# Mutating a minibinder against amidophosphoribosyltransferase

The target is amidophosphoribosyltransferase from Bacillota.

Target sequence: MKRVISWLLDLLYPPKCVICRRLLAAGETEICADCLEALPNFEGPAPQVDGCDVLCVTLFYEGAVRESFLRFKFSGRDFYADTYGKWMAGTICDKLGTGFDGICWVPVSKKRRRVRGYDQSELLARVIAKKLSLPLVPALQKHAERGPQSHIKDAAQRRSNASGAFSVLPGADVSGKTLLLIDDIVTTGATLSECCRVLKGAGAARVACAAFASPRNENER

Starting binder: MTEEMERLFEAFMARKGRDASPADRRKLRQAFAMYFVSHVDDSDGFLEELDRMMDRVLERLRRR

In silico complex, binder last:
Amino acid sequence: MKRVISWLLDLLYPPKCVICRRLLAAGETEICADCLEALPNFEGPAPQVDGCDVLCVTLFYEGAVRESFLRFKFSGRDFYADTYGKWMAGTICDKLGTGFDGICWVPVSKKRRRVRGYDQSELLARVIAKKLSLPLVPALQKHAERGPQSHIKDAAQRRSNASGAFSVLPGADVSGKTLLLIDDIVTTGATLSECCRVLKGAGAARVACAAFASPRNENER
Amino acid sequence: MTEEMERLFEAFMARKGRDASPADRRKLRQAFAMYFVSHVDDSDGFLEELDRMMDRVLERLRRR
């Protein structure tokens, strides 16, 4: 019964490559062989992330990968997380191993989550957790940026606002743990650095990071 | 998982990928890891499908 229903749905909505959107040939699942061979594997030094013990990145954020990710982010293709998360899990196994006490993610704001209906990094983290048999540890929340540019002149007030971009969720079980922190796209590493500092400030012993993609530096000297 | 993945990758390279350049070996390894972890828990035929997919990737690398 399930197989018959799935076959009928495929006749109406034939499966397409998550990268190039061409119809998948027999024996291809999720990605066509041409795109799998051509994926821009991340190579070279990852962005610097203060407070992070190690960072791995799966792909360069460019070309067809960038176009595919934009569909995931803005065009309602949340099911791409299943494919992307499995690819990230492969990179994690290859580069980091699986010796983590739990997995968490860089959150979007509550406003962004309401508008979009999902959180990209959360979707990725859930797929990775399932594939690697790691417990989910929801650990962080993001606060909305508020106020005009001309606010806050006192150092004490600035310190309070600087520590307010991310915070640990009440009751999050991070103390003494080796955590894997998931993000979707890493550029400068500033967001990951802040999240790592917040997690370690709450007692995490080690924080490793994994991101789906990072832009290629055009002047990669 | 990691140990079995590495063993199967090295076996594939020994059979078919001995002449791969260091750059092509890195691409083959990433494709292998992505596919292996993606499908290791799937139904029957996983190892055969993995081998066929890796053949395709290797063939395309050789034509480039």
């Amino acid at each position: 019964m399930k197989r018959v229903i799935s076959w009928l749905l495929d006749l109406l909505y034939p499966p397409k490559c998550v990268i190039c959107r061409r119809l998948l040939a027999a024996g291809e699942t999720e990605i066509c062989a041409d795109c799998l061979e051509a994926l821009p594997n991340f190579e070279g030094p990852a962005p610097q992330v203060d407070g992070c013990d190690v960072l791995c990145v799966t792909l360069f954020y460019e070309g067809a990968v960038r176009e595919s990710f934009l569909r995931f982010k803005f065009s309602g293709r949340d099911f791409y997380a299943d494919t992307y998360g499995k690819w990230m899990a492969g990179t994690i196994c290859d580069k980091l191993g699986t010796g983590f006490d739990g997995i968490c993610w860089v959150p979007v704001s509550k406003k962004r989550r309401r508008v979009r209906g999902y959180d990209q990094s959360e979707l990725l983290a859930r797929v990775i957790a399932k594939k690697l048999s790691l417990p989910l540890v929801p650990a962080l929340q993001k606060h909305a940026e508020r106020g005009p540019q001309s606010h806050i002149k006192d150092a004490a007030q600035r310190r309070s606002n600087a520590s307010g971009a991310f915070s640990v969720l009440p009751g999050a079980d991070v103390s003494g743990k080796t955590l894997l922190l998931i993000d979707d796209i890493v550029t400068t590493g500033a967001t990951l650095s802040e999240c790592c500092r917040v997690l370690k400030g709450a007692g995490a012993a080690r924080v490793a990071c994994a991101a789906f993609a990072s832009p290629r530096n055009e002047n990669e000297r | 998982m990691t140990e079995e993945m590495e063993r199967l990758f090295e076996a594939f390279m020994a059979r078919k990928g001995r002449d791969a350049s260091p750059a092509d070996r890195r691409k083959l390894r990433q494709a292998f890891a992505m596919y292996f972890v993606s499908h290791v828990d799937d139904s029957d035929g996983f190892l055969e499908e993995l081998d066929r997919m890796m053949d395709r990737v290797l063939e395309r690398l050789r034509r480039r």

Every structure and outcome here is a computed prediction, not a laboratory measurement.

## R26→M and M34→N

Q: Binder R26 forms a salt bridge with target E43, and binder M34 rests against target L39 and W87. Would R26→M with M34→N tighten or loosen the predicted grip?

A: Loosen it. The variant cannot be placed reliably. Losing a charge pair or putting a polar amide on a hydrophobic patch could each be responsible.

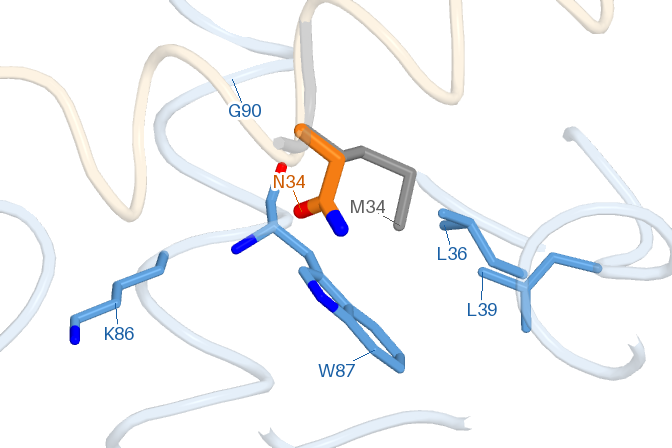
M34→N overlaid on the earlier pose near target L39 and W87, with the old side chain gray, the new one orange and target residues blue. In every panel, a dashed line is a polar contact in that particular model; a bond that most other predictions lack is treated as absent in the text.

## M34→I

Q: Please excuse the basic question, but what does M34→I alone, at that same hydrophobic contact, do to predicted affinity?

A: Leaves it about the same. Isoleucine keeps target W87 but loses L39. Binder Q30 gains a hydrogen bond to the target's F42 backbone, while binder M5 and R26 lose their contacts. Another sizeable hydrophobic residue seems acceptable, but the starting binder remains the working design.

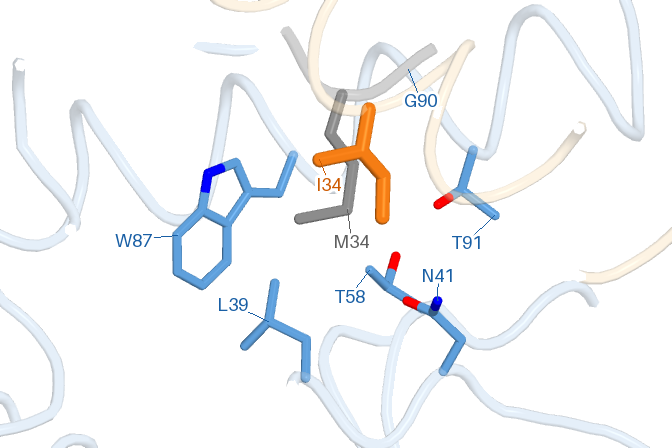
M34→I with target L39, N41 and W87.

## M34→A

Q: If you tried M34→A, shortening the side chain that meets target L39 and W87, what binding prediction would you anticipate?

A: A decline. No dependable pose emerges. A lone methyl group is probably too small to cover the patch that methionine reaches.

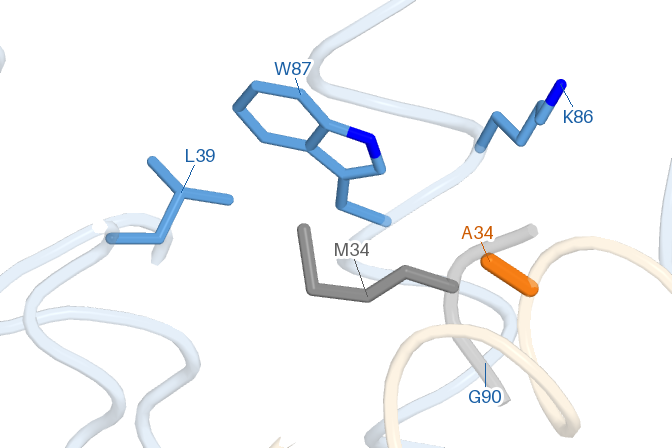
M34→A with target L39 and W87.

## H39→K

Q: Binder H39 hydrogen-bonds to target T29. I'd welcome your opinion on whether H39→K pushes predicted affinity up or down.

A: Down. The pose is uncertain, but a flexible, charged lysine may be unable to reproduce the geometry of histidine's compact ring.

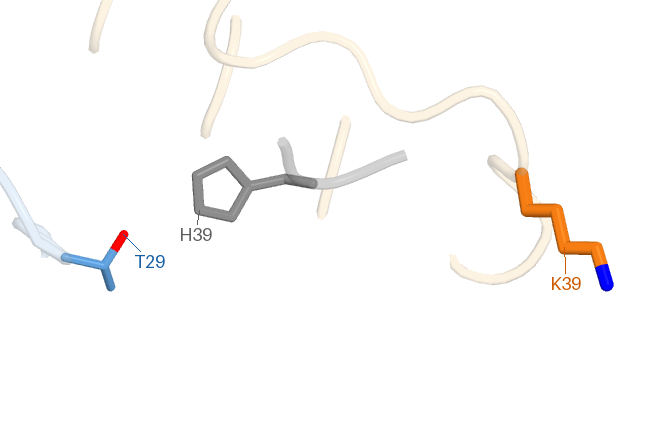
H39→K overlaid on the earlier pose beside target T29.

## M34→W

Q: Would M34→W, swapping the methionine against target L39 and W87 for an aromatic residue, tighten or loosen the modelled grip?

A: Neither, likely, although the variant's placement is doubtful and it is not kept. Together with the isoleucine and alanine results, this suggests that hydrophobic bulk matters more here than exact shape.

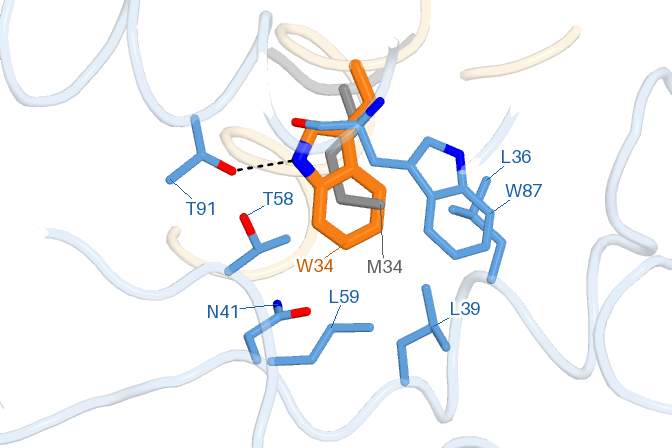
M34→W with target L36, L39 and W87.

## E49→D

Q: Binder E49, in the third helix, has no consistent contact with the target. What does E49→D do to predicted affinity?

A: Raises it, and this variant becomes the working design. Aspartate makes no consistent contact either. Binder M1 gains a backbone hydrogen bond with target C93 and touches D94, while binder M5 loses target D94 and binder V57 loses target L36. These indirect changes do not clearly explain the gain.

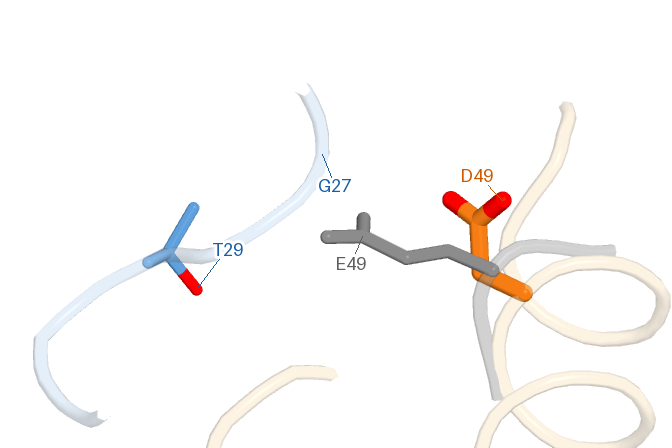
E49→D with target G27 and T29.

## S38→D

Q: Binder S38 lies against target K86. If you tried S38→D, what would you expect for modelled binding?

A: A large decline, with no trustworthy pose. An acid beside a lysine sounds attractive, but the site may be too snug for a larger group, especially one that is costly to strip of water.

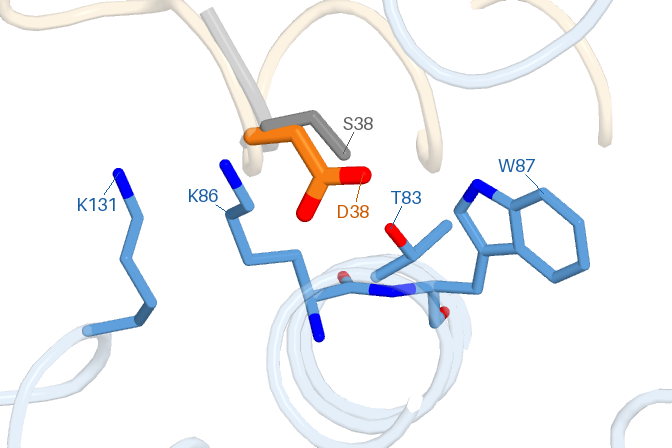
S38→D overlaid on the earlier pose near target K86, W87 and K131.

## A33→G

Q: Binder A33 sits against target G90. In your opinion, does A33→G push computed affinity up or down?

A: Down, and the binder's position becomes unclear. Alanine's methyl probably fits the space left by the target's glycine. The mutation removes that methyl and may also destabilize the binder's second helix.

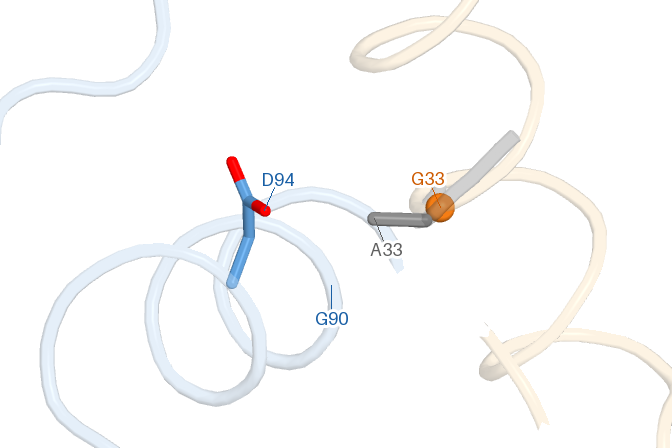
A33→G with target G90 and D94.

## D41→Q

Q: Binder D41, in a loop, makes a salt bridge with target K131. Would D41→Q tighten or loosen the predicted hold?

A: Loosen it. No convincing arrangement is found. Glutamine can hydrogen-bond but is neutral, so the lost attraction to lysine is the likely cost.

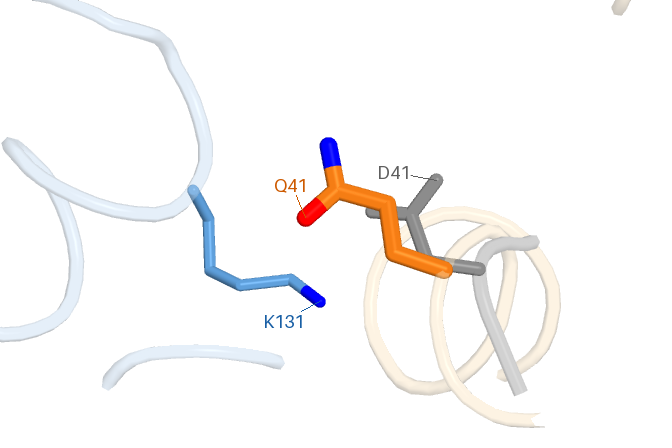
D41→Q with target K131.

## S38→W

Q: A basic question again: what does S38→W, replacing the serine beside target K86, do to predicted affinity?

A: Reduces it, though less than aspartate does. The pose is unresolved. Crowding is plausible, but size cannot be the whole explanation, since tryptophan is much the bigger replacement.

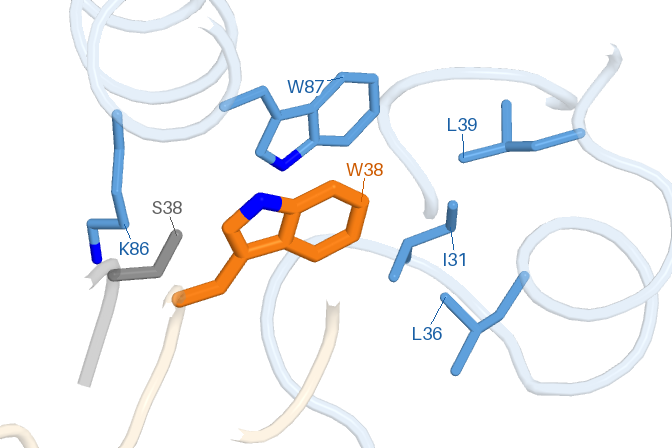
S38→W with target L39, K86 and W87.

## R26→M and R64→Q

Q: Binder R26 pairs with target E43, and binder R64 only grazes target E37. If you tried R26→M with R64→Q, what binding prediction would you anticipate?

A: A decline, without a reliable pose. Both mutations remove positive charge near target acids. R26 has the firmer contact to lose, but the variant does not separate their effects.

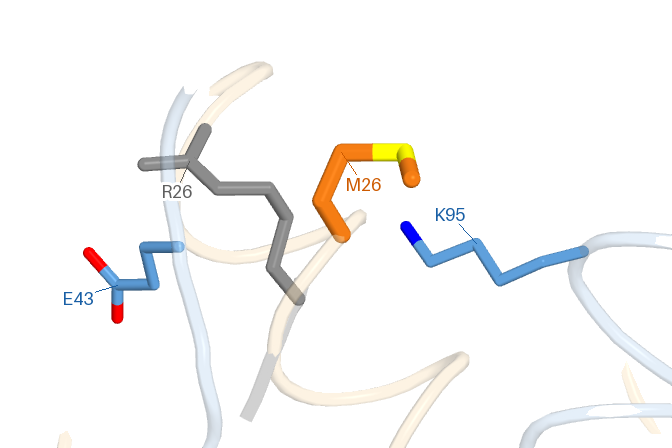
R26→M with target E43 and K95.

## R26→K

Q: I'd welcome your view on whether R26→K, which keeps a positive charge opposite target E43, moves predicted affinity up or down.

A: Down. The placement is uncertain. Charge alone apparently does not suffice, and arginine's longer reach or broader hydrogen-bonding group may matter. The bridge itself cannot be the full story, because M34→I loses it with little effect.

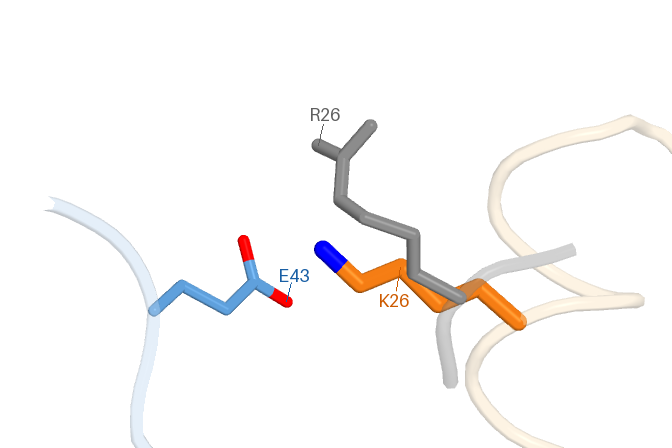
R26→K with target E43.

## R56→W

Q: Binder R56 leans on target A33. Would R56→W tighten or loosen the computed grip?

A: Loosen it. Tryptophan touches target A33, L36 and E37, but binder M53 loses target L36 and binder R26 loses its bridge to target E43. The big ring may displace useful packing while adding its own.

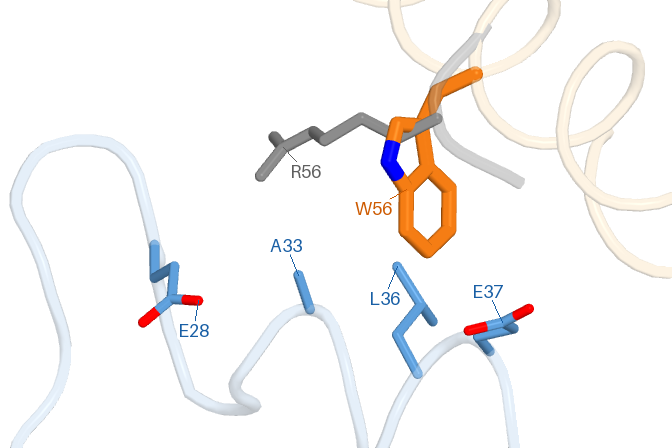
R56→W with target A33, L36 and E37.

## S38→N

Q: What does S38→N, exchanging the serine against target K86 for another neutral polar residue, do to predicted affinity?

A: Reduces it sharply, leaving no credible pose. Aspartate's charge is therefore unlikely to be its only problem. All three replacements are larger than serine, and the two with short, branched polar groups seem to fit worst.

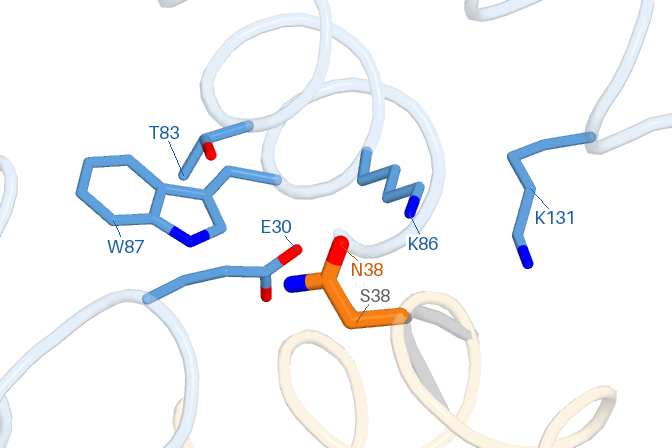
S38→N with target K86, W87 and K131.

## R29→D and V37→Q

Q: Binder R29 touches target D94 and forms a salt bridge with it. Binder V37 nestles among target A89, G90, C93 and K131, with a backbone hydrogen bond to K131. If you tried R29→D with V37→Q, what would you expect for modelled binding?

A: A large decline. The binder has no dependable placement. One mutation sets an acid against an acid, and the other puts a longer polar group in a mostly nonpolar niche. Either could account for the loss.

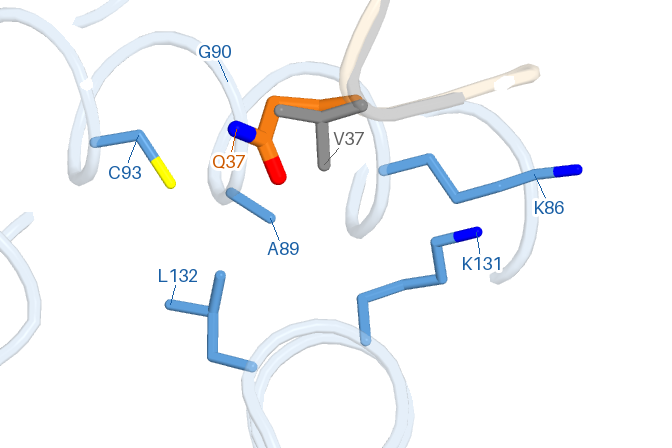
V37→Q overlaid on the earlier pose among target A89, G90, C93 and K131.

## T2→P and A31→S

Q: In the working design, neither T2 nor A31 touches the target consistently. Do you think T2→P with A31→S pushes predicted affinity up or down?

A: Up, by a large margin, and both mutations join E49→D in the working design. Binder P2 meets target T98, and binder S31 meets target L36. Binder K27 now hydrogen-bonds to the target's L36 backbone and touches E37, and binder M5 regains target D94. Binder M1 loses its contacts and R26 its salt bridge.

Proline may steady the start of the first helix, and serine may help seat the second, but neither can be credited alone.

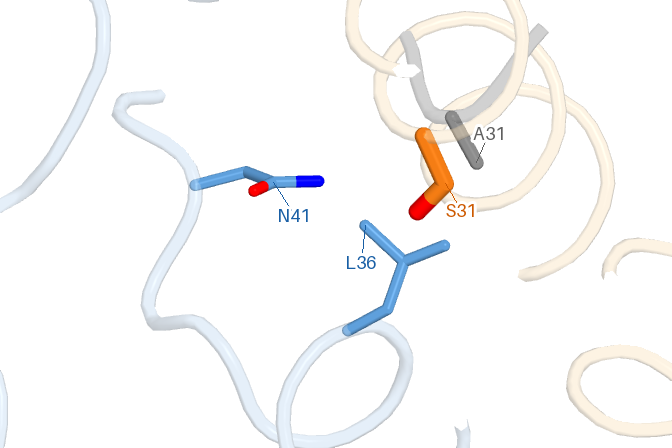
A31→S with target L36 and N41.

## K27→N and S38→N

Q: Binder K27 hydrogen-bonds to the backbone of target L36, E37 and L39 and touches E37 and N41. Binder S38 contacts target K86, and its backbone bonds to target K131. Would K27→N with S38→N tighten or loosen the predicted grip?

A: Loosen it greatly. The pose shifts, with binder N27 bonding to target N41 and binder N38 to the target's K86 backbone. Binder M5, Q30 and S31 each lose a contact, although new ones form.

Asparagine is probably too short to replace lysine's backbone bonds. However, S38→N is already very costly alone, so the share due to K27→N is unknown.

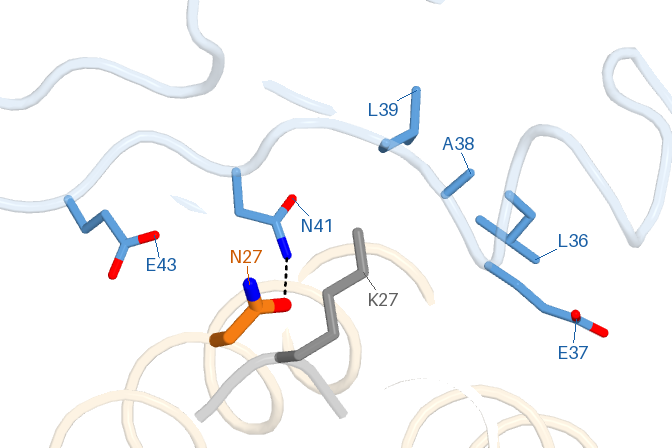
K27→N with target L36, E37, L39 and N41.

## R56→A

Q: Binder R56 now forms a salt bridge with target E28 as well as resting on target A33. What does R56→A do to predicted affinity?

A: Raises it, and the mutation is kept. Alanine only brushes target A33. Binder R26 recovers its bridge to target E43, while binder K27 no longer lies against target N41 and binder M53 loses target E28. Given tryptophan's result, less bulk here may let the helices settle better, though the contacts do not establish this.

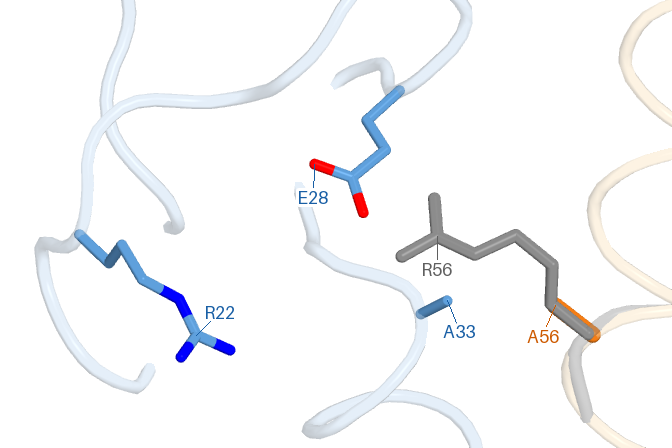
R56→A with target E28 and A33.

## The resulting design

The best design carries T2→P, A31→S, E49→D and R56→A. It is predicted to bind far better than the starting binder, and its interface is modelled with confidence.

Final sequence: MPEEMERLFEAFMARKGRDASPADRRKLRQSFAMYFVSHVDDSDGFLEDLDRMMDAVLERLRRR

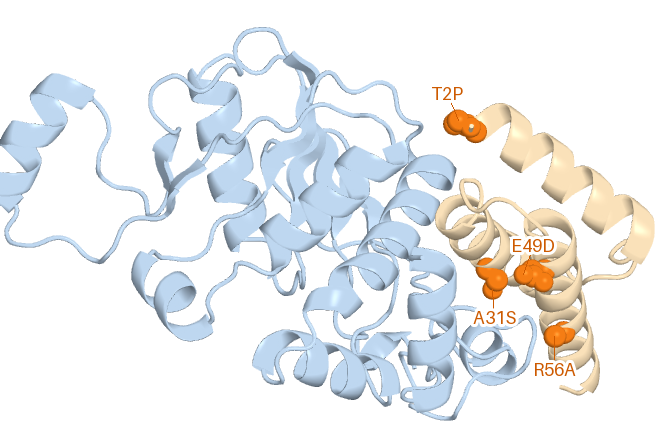
The whole final complex, with the target pale blue, the binder pale orange and side chains that differ from the start shown as orange spheres.

## What this target wants from a binder

The predictions favor a close-fitting second helix. Binder position 34 needs a sizeable hydrophobic side chain against target L39 and W87. Alanine at binder 33 suits target G90, and serine at binder 38 suits the spot beside target K86. Binder V37 fills the niche around target A89, G90 and C93, although it is never varied alone.

Around this core, the favored pairings are binder R26 with target E43, binder D41 with target K131, and binder H39 with target T29. Binder R29 also bridges to target D94, and binder K27 reaches the target backbone at L36, E37 and L39, but evidence for these two comes only from double mutations.

The third helix lays M53, V57 and L61 against the target's A33 to E37 stretch, with salt bridges from binder R60 to target D34 and binder R64 to target E37. The predictions prefer a small residue at binder 56, aspartate at 49 for unclear reasons, and P2 with S31 as a pair.

They argue against enlarging binder S38, trimming A33 to glycine or M34 to alanine, neutralizing D41, substituting lysine for R26 or H39, and putting tryptophan at 56. At this interface, neither extra contacts nor a conserved charge guarantees better predicted binding.